The target is the ECF RNA polymerase sigma factor SigW from Desulfovibrionaceae.

Target sequence: MKEKREAEIVRNILLGEVRLYGDLVREYQGPVYNLMLRMTGDADVSADLAQDAFVRAYEKLETFNQRRRFFPWLYTLALNVARDWLRKEGRDRHVFVEDASVMVREQDRRDESRAMNDRLDGAKAFETVMALDPKYREALILRYRHDFTMQEIASTLGIGVSAVKMRLSRGLDMVRHRFDGGSNP

Starting minibinder sequence: PTEEELEAAIEEVLKKLLVVRRKIRKVLRKIKRRERELGSDDDNDPIIKELKKELRVLLKEARKPNHKWIMLFIALAMLKGKNRLANQ

The predicted pose of the binder on its target:
Amino acid sequence: MKEKREAEIVRNILLGEVRLYGDLVREYQGPVYNLMLRMTGDADVSADLAQDAFVRAYEKLETFNQRRRFFPWLYTLALNVARDWLRKEGRDRHVFVEDASVMVREQDRRDESRAMNDRLDGAKAFETVMALDPKYREALILRYRHDFTMQEIASTLGIGVSAVKMRLSRGLDMVRHRFDGGSNP
Amino acid sequence: PTEEELEAAIEEVLKKLLVVRRKIRKVLRKIKRRERELGSDDDNDPIIKELKKELRVLLKEARKPNHKWIMLFIALAMLKGKNRLANQ
């Protein structure tokens, strides 16, 4: 239902109903801003990059394959916008911040933590995920917060499907170990 | 800029779009009427082909003002989000 509605919205935007693009912005501005925040660590830069991502997505909207889901396509675009900015700023050490747990309050405001906690059967699962190494954290967010398929995650992150499965499996083990009593090796 | 300044700029861009959007709506109505006459949405129909060519020209004319509207709308949405947080 939602995907069919979004394809119709995109078709109407391309036919000149530009104000409908505002509905897509309202729907996805939270997740896109939160992605930028995890990549930059800076709230003002993240707002600027989120704006750039939505403008770029509008400019490329004719190339969007309407048989695909809109948000995975937008997310890939947003990643590229942030990567380009980091490169221009000479920040080549990290694509994502190492520990996003300090950002939990900022990123929690649109029920993001509740959805992930429900899907991972853990009251503190979102907080635990945000403290993980970026490669596990980002895969878990895409899978369990945003409902990306394995192939969508693979395309978005630029890795193989088997690597996605490995990151999810190891990430889940880390969450369960920390949730089930905080046992440290 | 303030929320009021962004809202005023948005309205100014919409005024500039008014003529082109009316032409677009007119062409879309003609396409819909022709599709009803055919009983289908036949993309190979010569009348629909010519109307869609006309539509493409109009959408090209609207491109820059639409882009400006989107930049202003997103800026306003981000500012509204920031102002809500400041009031908590």

All structures and binding outcomes here are computed predictions, not experimental measurements.

## Variant 1: position 78

True or false: Met78→His in the binder strengthens predicted binding.

Prediction: False; binding gets weaker. Met78, in the binder's second helix, rests against target Ala50. With histidine, the binder has no reliable placement, perhaps because a polar ring suits this spot less than a flexible, nonpolar chain. The starting design remains the running best.

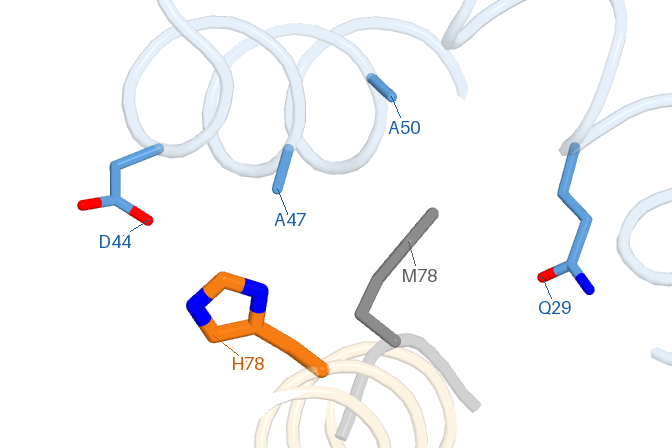
Met78→His overlaid on the earlier pose, with the old side chain gray, the new one orange, and target Gln29, Asp44, Ala47 and Ala50 blue. These views use one predicted model apiece and draw its polar contacts as dashes; a bond that most other predictions lack is treated as absent in the text.

## Variant 2: position 69

Does Trp69→Glu improve the binder's predicted affinity?

Prediction: No, affinity drops. This second-helix tryptophan lies against target Val18 and Arg19. Glutamate could in principle pair with the arginine, but its placement is uncertain, suggesting that charge cannot replace the broad ring.

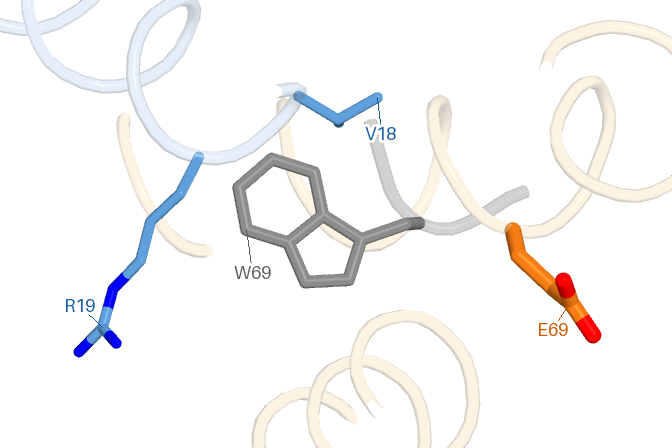
Trp69→Glu beside target Val18 and Arg19.

## Variant 3: positions 25 and 74

Are Arg25→Asn and Ile74→Thr together likely to strengthen binding?

Prediction: Yes, likely by a large margin. In the first helix, binder Arg25 forms a salt bridge with target Glu17, whereas asparagine makes no lasting contact. In the second, Ile74 meets target Val25, Gln51 and Phe54; threonine keeps the Val25 contact and hydrogen-bonds to Gln51.

Elsewhere, binder Leu17 gains contact with target Val18, and binder Arg21 meets target Gly16 and hydrogen-bonds to the backbone of target Leu15. The smaller threonine may let the helices settle better, but neither substitution is tested alone. Both enter the running best.

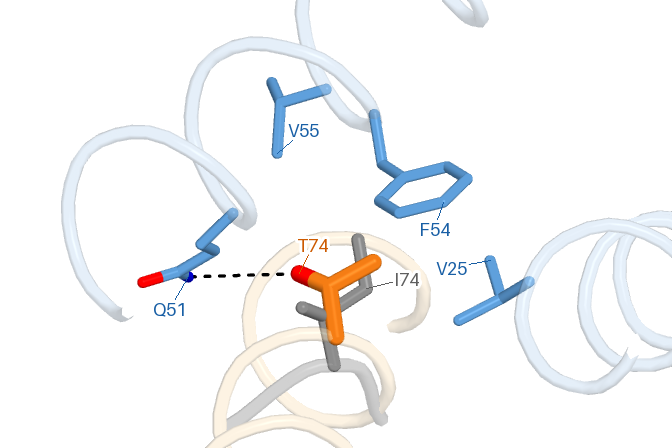
Ile74→Thr among target Val25, Gln51, Phe54 and Val55.

## Variant 4: position 82

Would Lys82→Met make the binder better?

Prediction: Probably not; it looks about the same. This second-helix lysine forms a salt bridge with target Asp44 and touches Ala47. Methionine instead meets target Tyr33, Ala43 and Ala47, so added packing may offset the lost charge pair. The running best keeps Lys82.

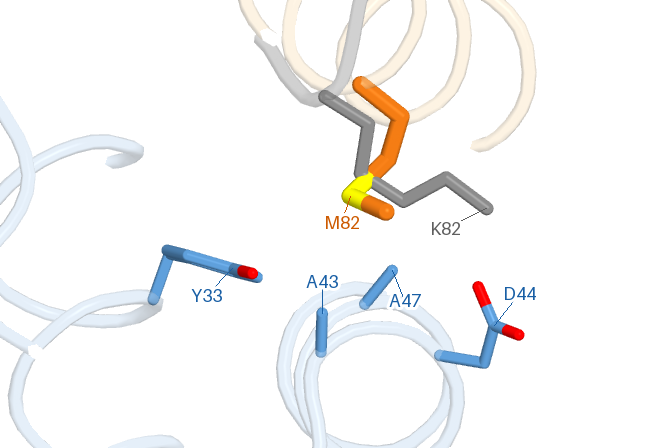
Lys82→Met near target Tyr33, Ala43, Asp44 and Ala47.

## Variant 5: positions 78 and 85

Is Met78→Leu with Leu85→Lys a favourable change for predicted binding?

Prediction: No, strongly unfavourable. In the running best, Met78 nestles among target Ala47, Ala50, Gln51 and Phe54, while Leu85, near the second helix's end, meets target Tyr33. The variant finds no dependable fit. Branching at 78 or charge at 85 could be responsible, and neither is kept.

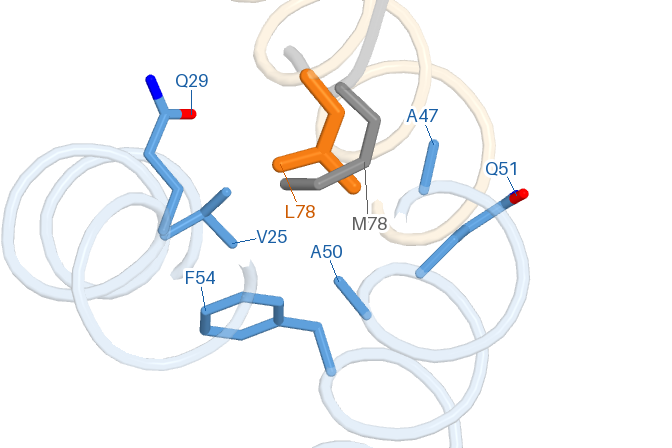
Met78→Leu overlaid on the earlier pose, near target Ala47, Ala50, Gln51 and Phe54.

## Variant 6: position 69

Does the Trp69→Leu variant enhance modelled binding?

Prediction: No, it greatly reduces binding. Leucine is nonpolar, yet without tryptophan against target Val18 and Arg19 the complex again becomes uncertain. Since glutamate also fares poorly, the ring's size and flat shape probably matter.

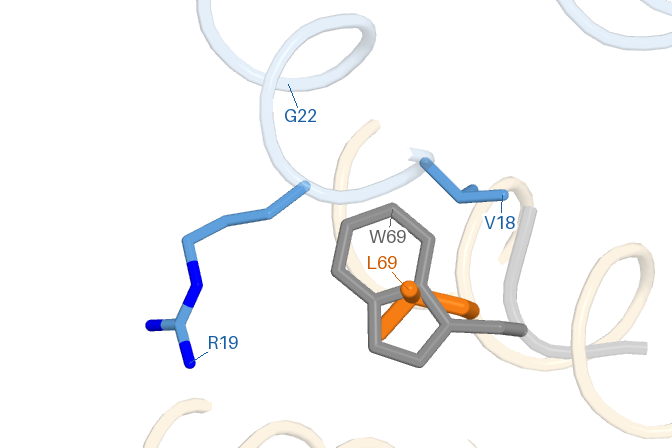
Trp69→Leu beside target Val18, Arg19 and Gly22.

## Variant 7: positions 14 and 75

True or false: Leu14→Pro with Ala75→Val strengthens predicted binding.

Prediction: False; binding gets much weaker. Binder Leu14, in the first helix, contacts target Arg19, and Ala75, in the second, grazes target Gln51. The variant cannot be placed reliably. Proline may disrupt its helix, or valine may crowd the interface; the pair leaves the cause open.

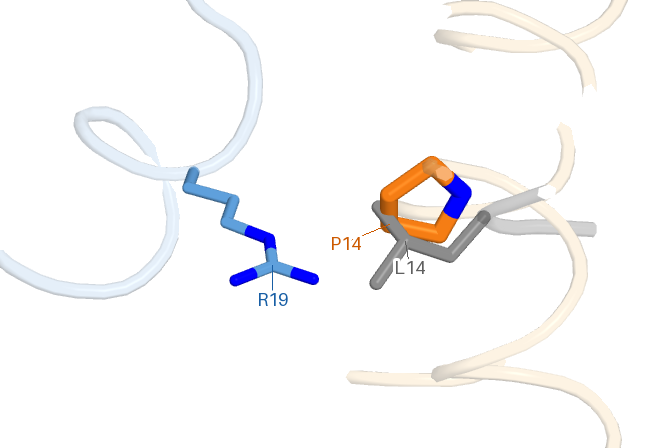
Leu14→Pro beside target Arg19.

## Variant 8: position 85

Does Leu85→Lys alone improve predicted affinity?

Prediction: No, affinity drops sharply. Replacing the leucine against target Tyr33 leaves no convincing complex, possibly because that aromatic surface prefers an uncharged neighbour. This substitution could account for variant 5 by itself, so the effect of Met78→Leu remains unknown.

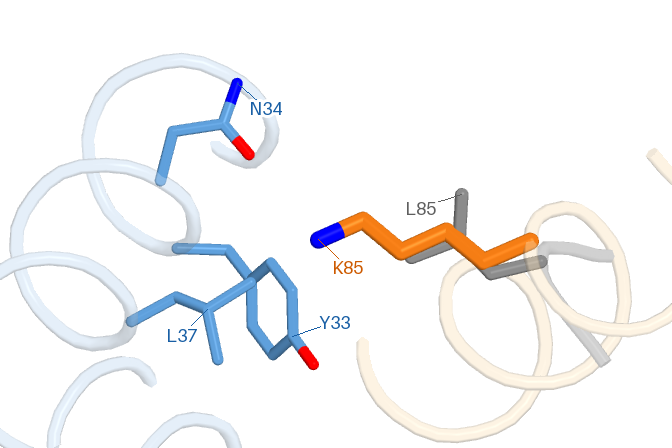
Leu85→Lys overlaid on the earlier pose, near target Tyr33, Asn34 and Leu37.

## Variant 9: positions 67 and 74

Are His67→Glu and Thr74→Gln likely to strengthen binding?

Prediction: No, they probably weaken it greatly. Both original second-helix residues make hydrogen bonds, His67 to target Glu59 and Thr74 to target Gln51. The variant has no clear placement. Glutamate may repel Glu59, and glutamine may be too long for the space beside target Val25, but their effects cannot be separated.

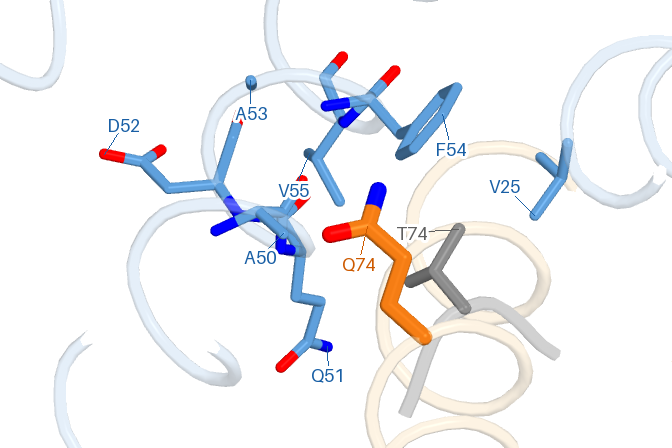
Thr74→Gln overlaid on the earlier pose, near target Val25, Gln51, Phe54 and Val55.

## Variant 10: position 70

Would Ile70→Val make the binder better?

Prediction: Probably, yes. This second-helix isoleucine sits among target Val18, Tyr21, Val55 and Tyr58. Valine, one carbon smaller, keeps all but the Val18 contact. It may fit more comfortably, though the contacts alone do not explain the gain. Val70 joins the running best.

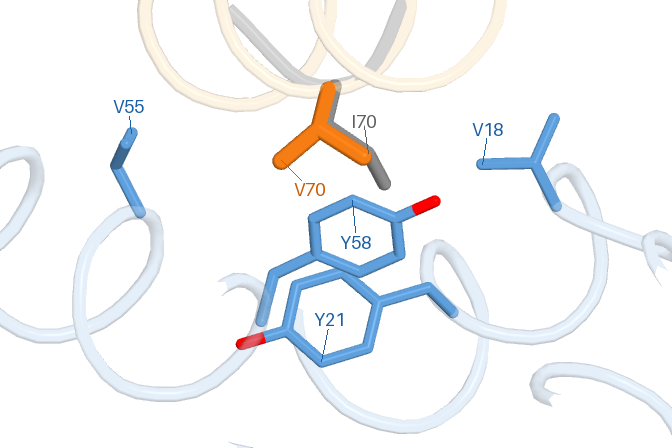
Ile70→Val, with the old binder overlaid on the new pose, among target Val18, Tyr21, Val55 and Tyr58.

## Variant 11: positions 70 and 73

Is Val70→Met with Phe73→Leu favourable for predicted binding?

Prediction: No, highly unfavourable. Val70 contacts target Tyr21, Val55 and Tyr58, while Phe73, a helical turn along, covers target Gly22, Val25 and Arg26. No trustworthy arrangement emerges for the variant. Methionine could overfill one site, or leucine could underfill the other.

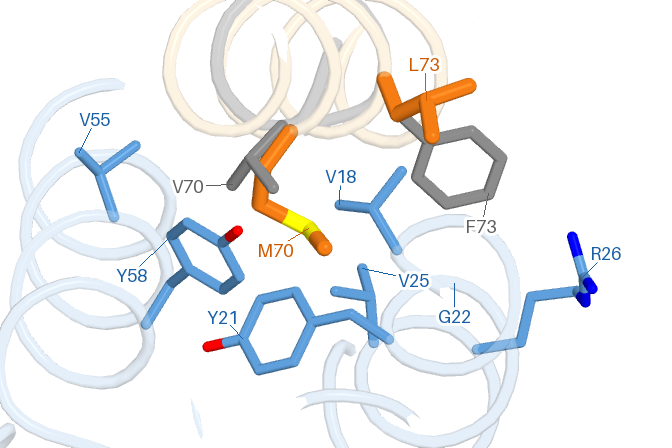
Val70→Met and Phe73→Leu overlaid on the earlier pose, near target Tyr21, Gly22, Val25, Arg26, Val55 and Tyr58.

## Variant 12: position 73

Does Phe73→Leu alone enhance modelled binding?

Prediction: No, it greatly reduces binding. Of phenylalanine's target partners, leucine keeps Gly22 but loses Val25 and Arg26. Elsewhere, binder Arg21, Leu59 and Trp69 lose packing against target Glu17, Leu15 and Gly22, respectively, while binder His67 and Thr74 gain it against target Val55 and Gln51. Glycine leaves a hollow on a helix surface, and the larger ring seems better able to span it.

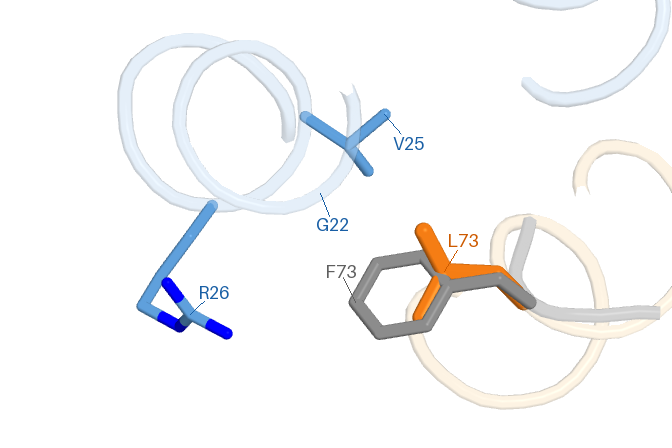
Phe73→Leu beside target Gly22, Val25 and Arg26.

## Variant 13: position 78

True or false: Met78→His strengthens predicted binding in the current running best.

Prediction: False; binding gets far weaker. Methionine fits against target Ala47, Ala50, Gln51 and Phe54, whereas histidine only brushes Gln29 and Ala47. A new contact between binder His67 and target Val55 does not compensate. As in variant 1, a rigid, polar ring appears ill suited to this largely nonpolar site.

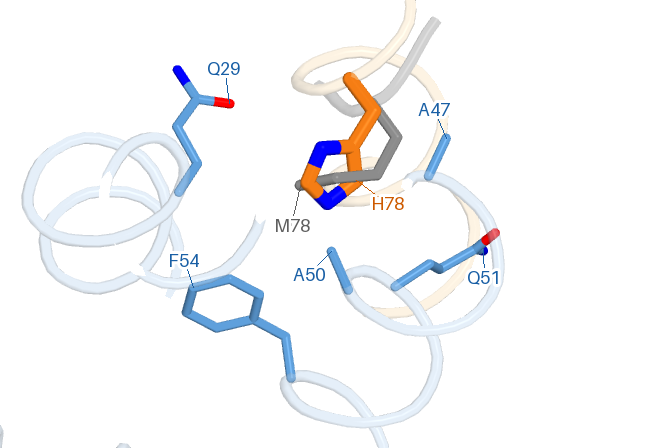
Met78→His among target Gln29, Ala47, Ala50, Gln51 and Phe54.

## Variant 14: positions 28 and 66

Do Leu28→Ile and Asn66→Leu improve predicted affinity?

Prediction: No, affinity falls steeply. First-helix Leu28 touches target Leu15; second-helix Asn66 touches target Val18 and hydrogen-bonds to the backbone of target Gly16. The variant's position on the target is unresolved. Leucine's side chain cannot make that bond, a plausible cause, although altered branching at 28 may also matter.

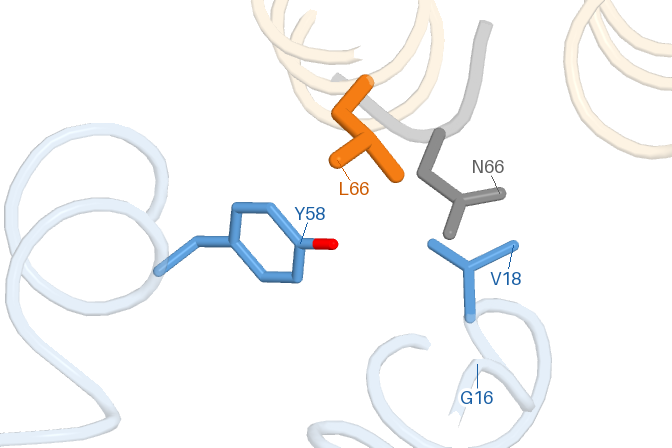
Asn66→Leu near target Gly16, Val18 and Tyr58.

## Variant 15: position 67

Is His67→Phe likely to strengthen binding?

Prediction: No, it is probably neutral. Both rings contact target Tyr58 and Glu59. Phenylalanine gives up the hydrogen bond to Glu59 but reaches target Val55, and binder Thr74 gains packing against target Gln51. These changes may roughly cancel, and the running best keeps His67.

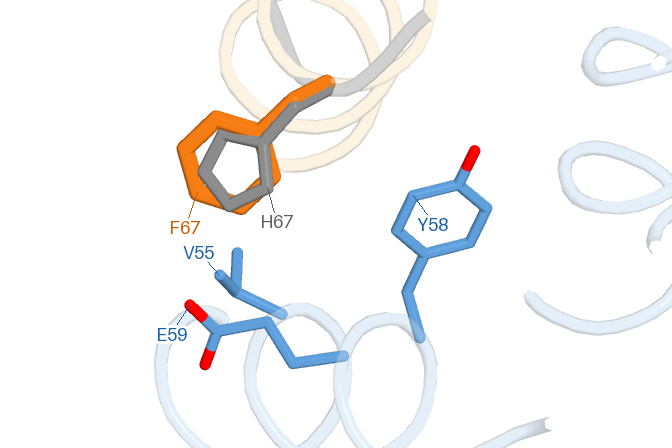
His67→Phe beside target Val55, Tyr58 and Glu59.

## Variant 16: positions 77 and 81

Would Ala77→Gln with Gly81→Ile make the binder better?

Prediction: Probably, yes. In the second helix, Ala77 only skims target Val25 and Gln29, and Gly81 has no consistent partner. Glutamine now rests against Val25, and isoleucine reaches target Gln29 and Tyr33, although binder Met78 loses contact with target Phe54. The larger side chains may fill unused space, and replacing glycine may steady the helix. Neither earns the credit alone, and both are kept.

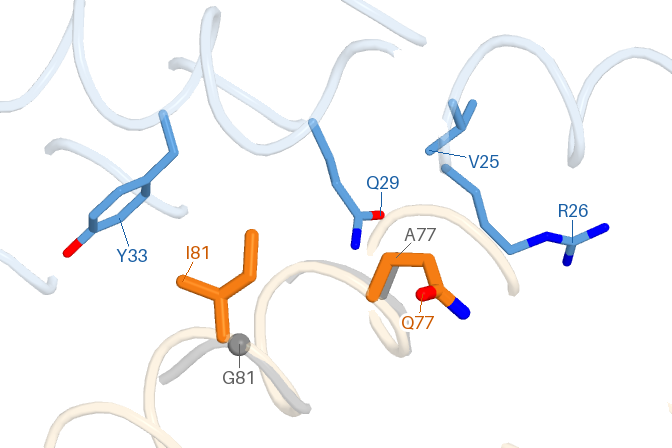
Ala77→Gln and Gly81→Ile near target Val25, Arg26, Gln29 and Tyr33.

## The overall best

Variant 16 is the overall best and is predicted to bind far better than the starting design. It carries Arg25→Asn, Ile70→Val, Ile74→Thr, Ala77→Gln and Gly81→Ile.

Final sequence: PTEEELEAAIEEVLKKLLVVRRKINKVLRKIKRRERELGSDDDNDPIIKELKKELRVLLKEARKPNHKWVMLFTALQMLKIKNRLANQ

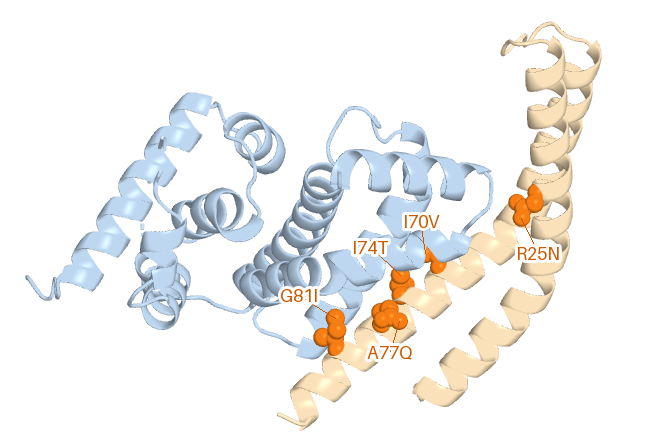
The final complex, with the target pale blue, the binder pale orange, and side chains that differ from the start as orange spheres.

## What this target wants

The predictions favour a largely nonpolar face on the binder's second helix. They prefer broad aromatic rings at 69 and 73, with tryptophan against target Val18 and Arg19 and phenylalanine across target Gly22, Val25 and Arg26. They also favour compact valine at 70, flexible methionine at 78 beside target Ala47 and Ala50, and leucine at 85 against target Tyr33.

Threonine at 74, hydrogen-bonded to target Gln51, and the larger Gln77 and Ile81 are favoured too, though only on evidence from paired substitutions. Binder positions 67 and 82 tolerate trading a polar interaction for packing.

The predictions argue against smaller side chains at 69 or 73, histidine at 78 and lysine at 85. Less certainly, they warn against proline in the first helix and against disturbing the hydrogen-bonding residues at 66 and 74.